Mutating an antibody Fv against a winged helix protein

Target sequence: MPLSFIRDKPARVLLTLKDSSTPWHLSKIARSTGTTYVYVTKFISELARKGLVAIEAKGKKRLVKLTEKGILVANALDELKKKLE

Starting Fv, heavy chain (HC) and light chain (LC): VH: DVQLQESGPSLVKPSQTLSLTCSVTGDSVTDDPWSWIRKFPGNRLEYMGYVDYDGEAYYNPSLKSRISITRDTSKNQYYLDLNSVTTEDTATYYCANVEGEYWGQGTLVTVSA VL: DIVLTQSPATLSVTPGNSVSLSCRASQSVSNYLHWYQQKSHESPRLLIKFANQLMSGIPSRFSGSGSGTDFTLSINSVETEDFGMYFCQQGLDEPVTFGGGTKLEIK

The two are predicted to dock like this:
């Protein structure tokens, strides 16, 4: 059961991106988190503006990675979820 | 100037595979995720799935065991295959980009013995 | 699946009058609600994305409002070219779903 004060979709996206070994393009993020492509596109843009992710455009592909700040936030979120379980 | 055009048979027999092609001009099929949507008699719309710019597909769970969406980047086309069709699959089929900005004109497919 | 309920099913209007079309979602879709128009023998045309963002080339007599579960498409001073079907679509949860449509017809 998701925690009511932690929004489920934002949390799933951030925690999914902690896997730095996966090349995360937008549609793969959507499929892995059970969200839509449109949602992910908008949310990743918001995270980029906040400095939590970097979007690397390699040719026509757009790959998403957590920044150093993003890693700290994702780890804190993960720790919070574990403490509340 | 992006244009989409569906092509394929207008009549398919029950139990066969419905196969449609979407030809994309004015954009590369690798530059956008591309979807299939169908409209049933009675104006009900169903989102069927999409193929992304890496060739990975998403399918509506209601169709998961019967649907395949693929592409051919050299022809700038993407495809719908729907297996084991019944008369309930009679609909107008549209190709469109996922964001809904570009649509083909639609093609009516009738499933009938 | 998120169910979108559009009302009324049919709306008869005299050109020049204004109308509002309702779309209600079975659970919150935030602002991930989009509106399409489909005229007879045409493909769907995206009018409004994200509840209230009018697409380029769509006349300013169209507007959208709402968030969460209750959404409205408004047409100020309906023109004869506006008659046809209107669908809402949610883009928050998979699978993407559409409403049943509202037919806008001449009175």
């Amino acid at each position: 059961m998701p925690l009511s004060f932690i929004r489920d979709k934002p949390a799933r996206v951030l925690l999914t991106l902690k896997d730095s070994s996966t090349p995360w393009h937008l549609s793969k993020i959507a499929r892995s988190t059970g969200t839509t492509y449109v949602y992910v596109t908008k949310f990743i843009s918001e995270l980029a503006r906040k400095g939590l992710v970097a979007i690397e455009a390699k040719g026509k592909k757009r790959l998403v990675k957590l920044t150093e700040k993003g890693i700290l936030v994702a780890n804190a979120l993960d720790e919070l979820k574990k403490k509340l379980e | 100037d992006v244009q989409l055009q569906e092509s394929g048979p207008s009549l398919v027999k029950p139990s066969q595979t419905l196969s449609l092609t979407c030809s994309v001009t004015g954009d590369s099929v690798t530059d956008d995720p591309w979807s299939w949507i169908r409209k049933f008699p009675g104006n009900r719309l169903e989102y069927m799935g999409y193929v992304d710019y890496d060739g990975e597909a998403y399918y509506n769970p209601s169709l998961k065991s019967r649907i395949s969406i693929t592409r051919d980047t050299s022809k700038n086309q993407y495809y719908l295959d729907l297996n084991s069709v019944t008369t309930e699959d009679t609909a107008t089929y549209y190709c469109a980009n996922v964001e809904g900005e570009y649509w083909g004109q639609g093609t009516l497919v009738t499933v009938s013995a | 699946d998120i169910v979108l309920t559009q009302s009324p099913a049919t709306l008869s209007v005299t050109p020049g009058n204004s109308v509002s079309l309702s779309c209600r979602a079975s659970q919150s879709v935030s602002n991930y609600l989009h509106w399409y128009q489909q005229k007879s023998h045409e493909s769907p045309r995206l009018l409004i994305k994200f509840a209230n963002q009018l697409m380029s080339g769509i006349p300013s007599r169209f507007s959208g409002s709402g968030s969460g579960t209750d959404f409205t498409l408004s047409i100020n001073s309906v023109e004869t070219e506006d008659f046809g079907m209107y669908f809402c679509q949610q883009g928050l949860d998979e699978p993407v779903t559409f409403g049943g449509g509202t037919k806008l017809e001449i009175k």

The target was a winged helix DNA-binding protein from a Micrarchaeota archaeon, possibly just one domain of it. The site comprised K9, S27, K28, R31, Y37, V38, Y39, T41 and K42 in helices, K61 in a strand, and H25, T35, T36 and K60 in loops. Antibody residues are marked HC or LC, and unmarked residues belong to the target. Numbering runs sequentially along each chain rather than following an antibody scheme.

All structures and binding effects described here were computed, and none was measured. Each variant was made from the best design so far, called the parent, and compared with it. The starting Fv could not be placed on the target with confidence.

HC P33->L improved predicted binding. With proline at this CDR-H1 position there had been no reliable pose, whereas the leucine rested against S27 and Y37. Leucine reaches farther than proline and frees the backbone from the proline ring, so either packing or loop shape could have helped. This variant became the parent.

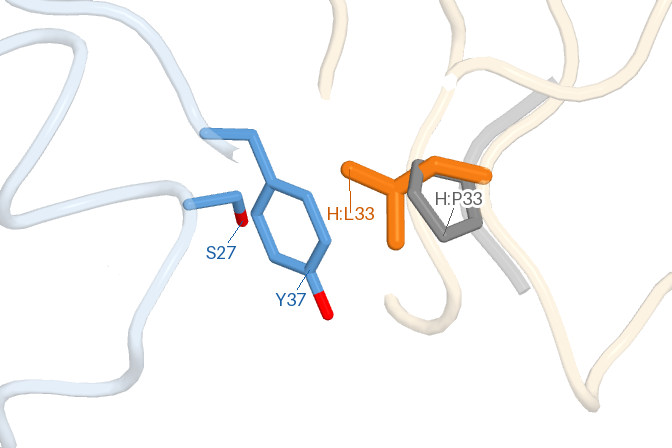
HC P33->L beside target S27 and Y37, with the old side chain gray, the new one orange and target residues blue, as in all the close-ups. Here and below, any dashes link polar atoms that lie close in one sampled model; a bond that most other predictions lack is treated as absent in the text.

With HC T30->S + HC D52->E, predicted binding was reduced. HC T30 in CDR-H1 had only grazed K60, but HC D52 in CDR-H2 had packed against S27, hydrogen-bonded to it and formed a salt bridge with R31. The variant had no dependable pose. Glutamate keeps the charge but is longer, which may have spoiled that arrangement, although the two mutations were not separated.

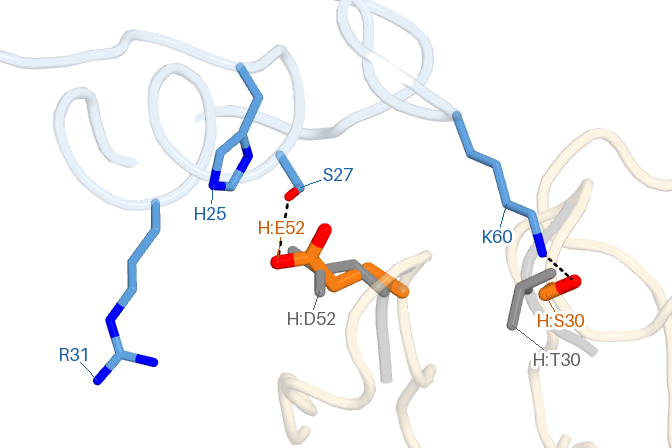
HC T30->S + HC D52->E, with target H25, S27, R31 and K60.

HC Y53->Q left predicted binding essentially unchanged. The CDR-H2 tyrosine had lain against K61, while the glutamine only brushed K60 and K61. The ring's packing apparently contributed little. As with every tie, the parent was kept.

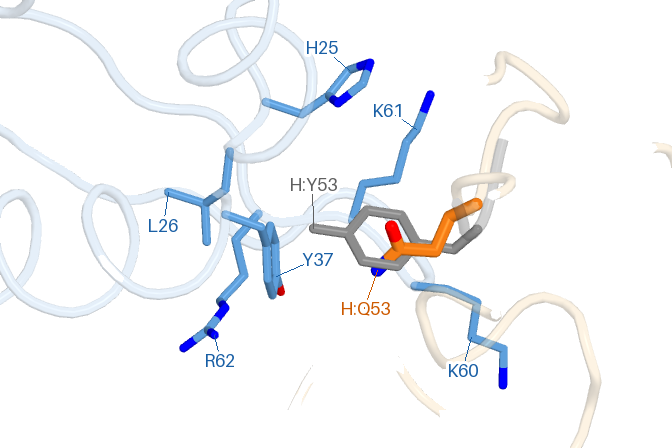
HC Y53->Q among target H25, L26, Y37, K60, K61 and R62.

For LC G91->V, predicted binding was improved. The CDR-L3 glycine had made a backbone hydrogen bond to T36, and valine preserved it while adding packing against V38. A small hydrophobic side chain probably filled space beside a hydrophobic target residue without disturbing the main chain. The valine was carried forward.

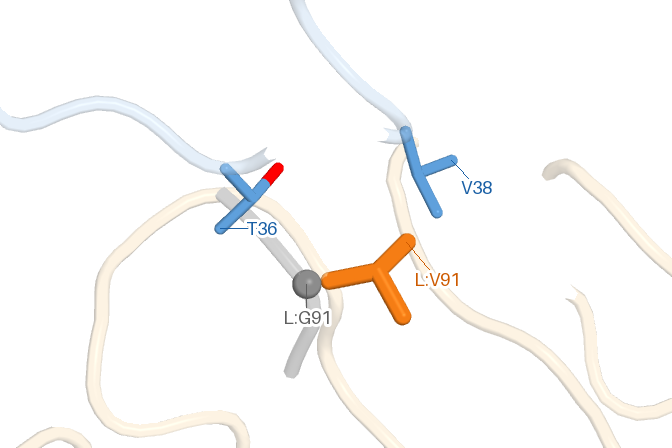
LC G91->V near target T36 and V38.

HC D31->S made no real difference to predicted binding. The CDR-H1 aspartate had packed on K60 and formed a salt bridge with it, whereas serine hardly reached the lysine. Salt bridges to flexible loop lysines often yield little because water competes for both charges, and that may have applied here.

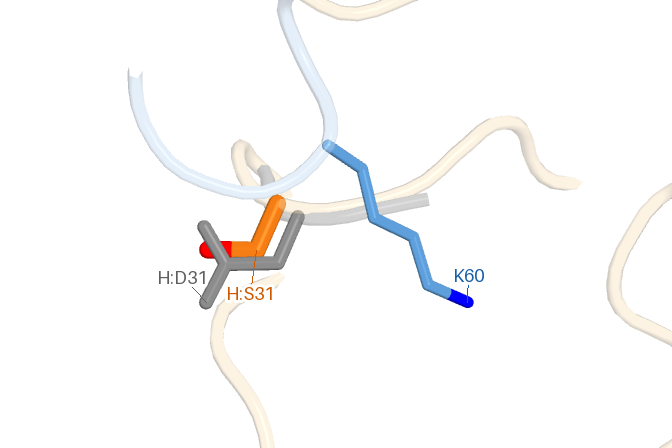
HC D31->S next to target K60.

The pair HC E56->L + LC D93->E reduced predicted binding. In CDR-H2, a salt bridge from HC E56 to R31 gave way to simple packing by leucine. In CDR-L3, the glutamate kept the salt bridge that LC D93 had made with K9 and added some packing. Losing a charged partner for R31 seemed the likelier cost, but neither mutation was tried alone.

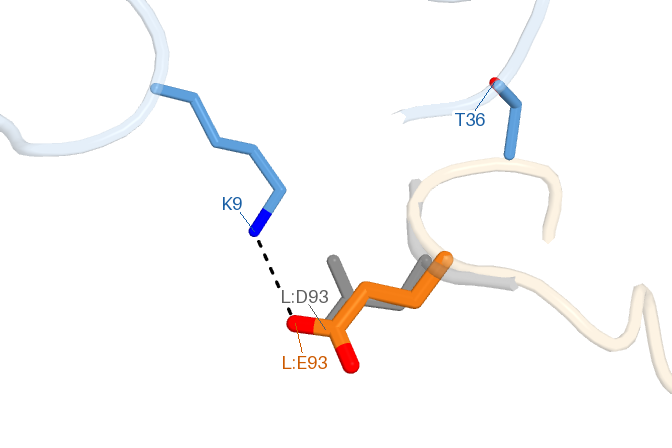
LC D93->E with target K9 and T36.

After HC D31->W + LC Y32->K, predicted binding was greatly reduced. HC D31 had paired with K60, and LC Y32 in CDR-L1 had packed on Y39 and K42, but the variant could not be positioned confidently. Since serine had been tolerated at HC position 31, the lost salt bridge was an unlikely explanation by itself. The tryptophan's bulk could have been responsible, as could exchanging an aromatic ring for a positive charge near K42.

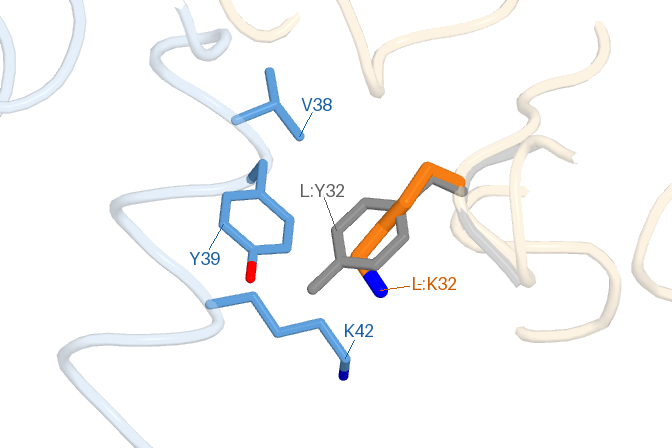
LC Y32->K with target V38, Y39 and K42.

HC Y53->W + HC E99->S also reduced predicted binding. In this parent the tyrosine touched H25 and K61, and tryptophan extended that packing to S27 and Y37. Meanwhile, the serine in CDR-H3 lost the faint contacts of HC E99 with Y37 and T41. The contacts did not explain the decline, though they showed that wider packing need not make a better design.

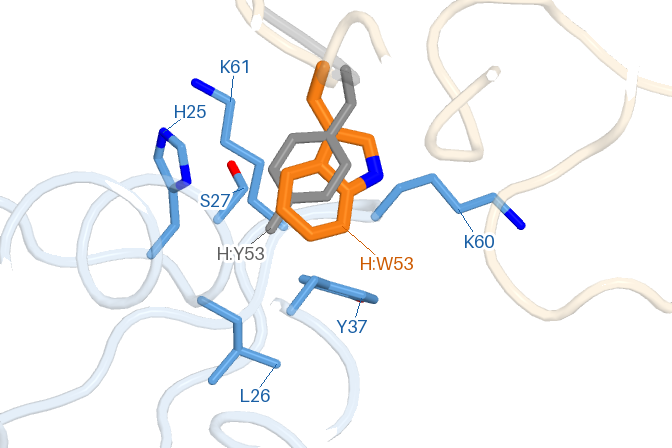
HC Y53->W among target H25, L26, S27, Y37, K60 and K61.

Under LC F50->M + LC V91->G, predicted binding was sharply reduced. The CDR-L2 phenylalanine had covered V38 and K42, but methionine reached only K42. Glycine kept the backbone hydrogen bond to T36 and likewise let go of V38. Both mutations thus uncovered the same hydrophobic residue. Undoing the earlier valine gain probably explained some of the loss, while the methionine's share remained unknown.

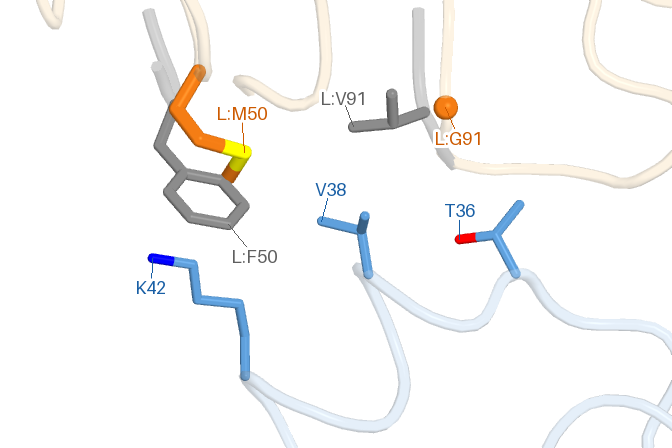
LC F50->M + LC V91->G around target T36, V38 and K42.

HC Y53->D + LC E94->N improved predicted binding. The aspartate traded the tyrosine's packing on H25 and K61 for a hydrogen bond to S27. Nearby, HC D52 lost its own hydrogen bond to S27, and HC D54 gained a salt bridge with R31. In CDR-L3, asparagine packed on T36 just as glutamate had. The visible rearrangement was in CDR-H2, but this variant alone could not assign credit. Both mutations entered the new parent.

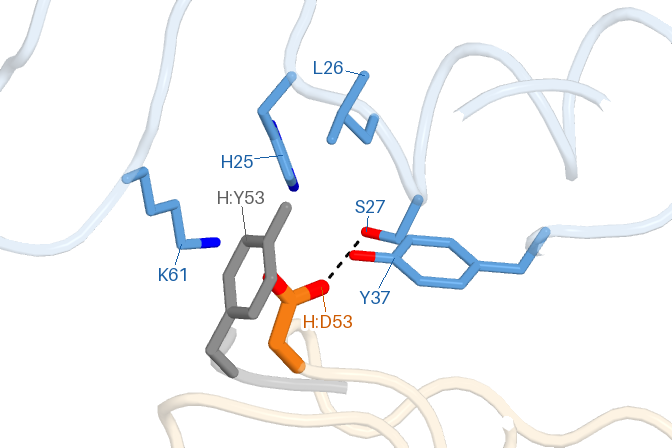
HC Y53->D among target H25, L26, S27, Y37 and K61.

The reversal LC N94->E greatly reduced predicted binding. Both residues packed on T36, so the contacts offered no explanation. A negative charge may be costly to bury against this uncharged loop, particularly next to LC D93. Because only one residue changed, the comparison showed that the asparagine mattered in this parent, and it left any separate benefit of HC D53 unproven.

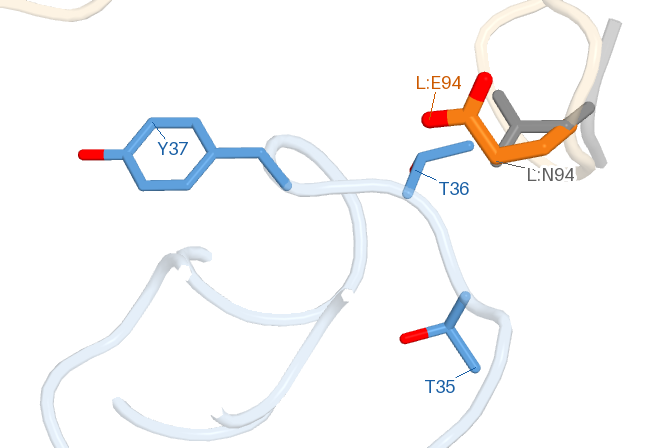
LC N94->E beside target T35, T36 and Y37.

With HC D52->F, predicted binding was much reduced. The aspartate had packed on S27 and formed a salt bridge with R31. Phenylalanine touched both but could not pair with the arginine's charge, and HC D54 also lost its salt bridge with K61. The ring probably disturbed the wider acidic cluster. Together with the earlier variant containing glutamate here, this suggested that both charge and short length mattered.

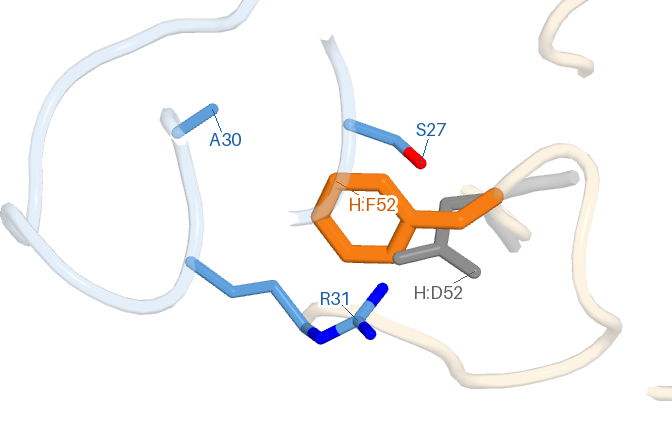
HC D52->F with target S27, A30 and R31.

Predicted binding after LC Y32->F was about the same. Phenylalanine retained the tyrosine's packing on Y39 and K42 and also met V38. The hydroxyl group therefore appeared dispensable, and the parent kept its tyrosine.

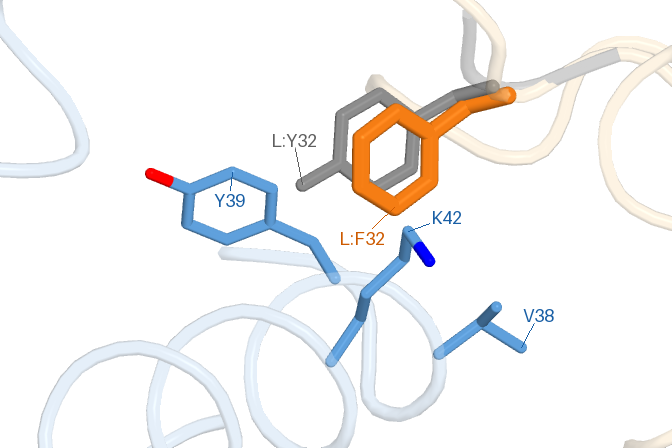
LC Y32->F against target V38, Y39 and K42.

HC L33->I likewise left predicted binding effectively unchanged. Isoleucine stayed against Y37 but lost the leucine's contact with S27. This suggested that hydrophobic contact with Y37 was the more useful part of the position's role. Leucine was retained.

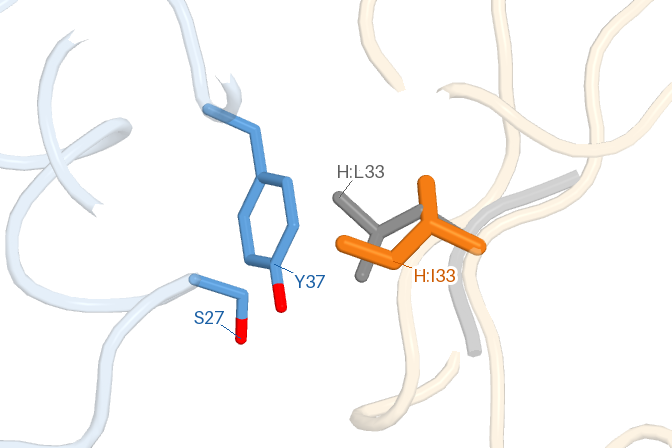
HC L33->I near target S27 and Y37.

For LC Y32->W + LC F50->Y, predicted binding was strongly reduced. Tryptophan packed on Y39 and K42 as before and added V38, while the new tyrosine kept the phenylalanine's contacts with V38 and K42. No lost contact accounted for the result. Two enlarged side chains may have crowded the same helix, or the added hydroxyl may have been poorly accommodated.

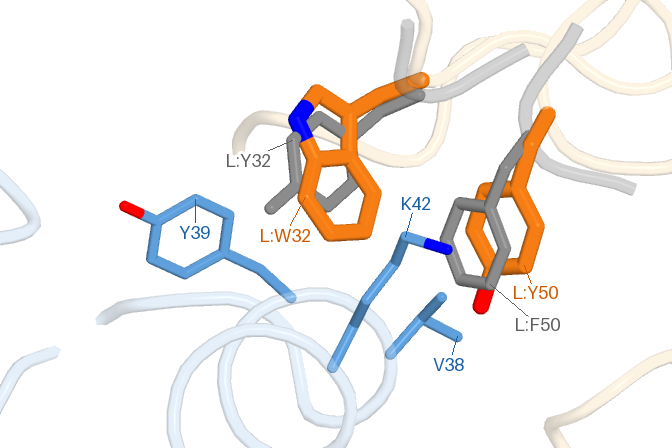
LC Y32->W + LC F50->Y facing target V38, Y39 and K42.

LC F50->Y + LC V91->I again reduced predicted binding by a large margin. Tyrosine still met V38 and K42, and isoleucine kept both the backbone hydrogen bond to T36 and the packing on V38. Here too the contacts gave no answer. The tyrosine was common to this variant and the previous one, which made it a suspect, but each time it came with another enlargement near V38.

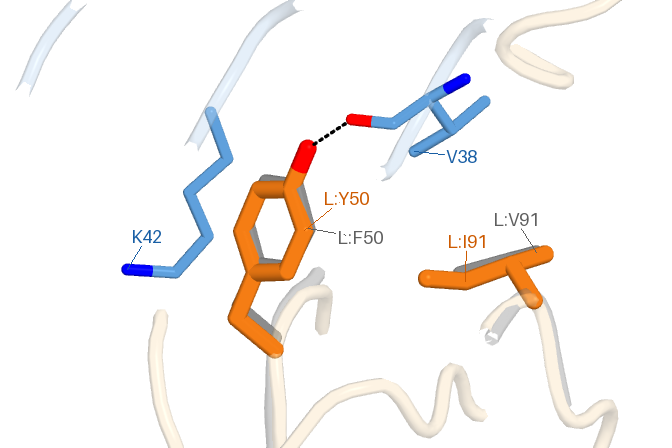
LC F50->Y + LC V91->I with target V38 and K42.

With LC Y32->V, predicted binding was reduced. Where tyrosine had packed on Y39 and K42, valine only skimmed Y39. Since phenylalanine had been tolerated, the likely requirement was a ring's reach and flat surface, which a short hydrophobic side chain could not supply.

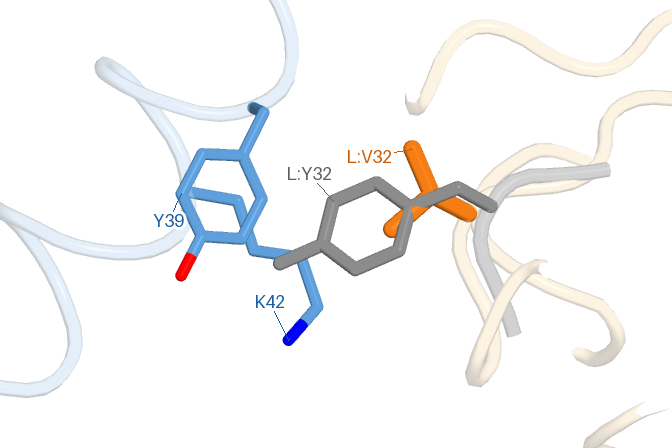
LC Y32->V with target Y39 and K42.

The best design overall carried HC P33->L + HC Y53->D + LC G91->V + LC E94->N. Its predicted binding was greatly improved over the start, although confidence in the modelled interface was only moderate.

Final Fv: VH: DVQLQESGPSLVKPSQTLSLTCSVTGDSVTDDLWSWIRKFPGNRLEYMGYVDDDGEAYYNPSLKSRISITRDTSKNQYYLDLNSVTTEDTATYYCANVEGEYWGQGTLVTVSA VL: DIVLTQSPATLSVTPGNSVSLSCRASQSVSNYLHWYQQKSHESPRLLIKFANQLMSGIPSRFSGSGSGTDFTLSINSVETEDFGMYFCQQVLDNPVTFGGGTKLEIK

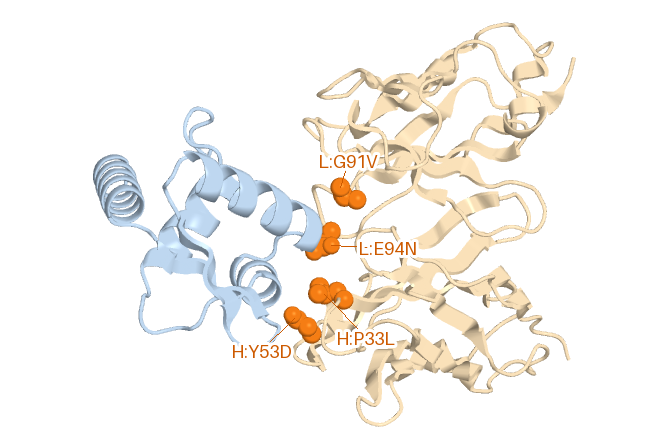
The whole final complex, with the target pale blue, the binder pale orange and side chains that differ from the start as orange spheres.

For this target, the predictions favored closely fitted packing along the helix bearing Y37 to K42. That meant leucine or isoleucine at HC position 33 against Y37, which HC V98 and HC E99 also touched, and tyrosine or phenylalanine at LC position 32 against Y39 and K42. Around V38, the favored combination was LC F50 with LC V91, whose backbone also hydrogen-bonded to T36. Beside T36, neutral LC N94 was strongly preferred to glutamate.

The basic parts of the site were met by acidic side chains. HC D52 paired with R31 and had the clearest support. HC D54 bridged R31 and K61 and hydrogen-bonded to H25, HC D53 hydrogen-bonded to S27, and HC E56 lay against R31. LC D93 paired with K9, while LC L92 packed on K9 and Y39. The salt bridge from HC D31 to K60 appeared optional.

The predictions argued against a bulky neutral residue at HC position 52, a negative charge at LC position 94, and a short side chain at LC position 32. On the evidence of paired mutations, they also favored neither uncovering V38 nor enlarging the side chains around it.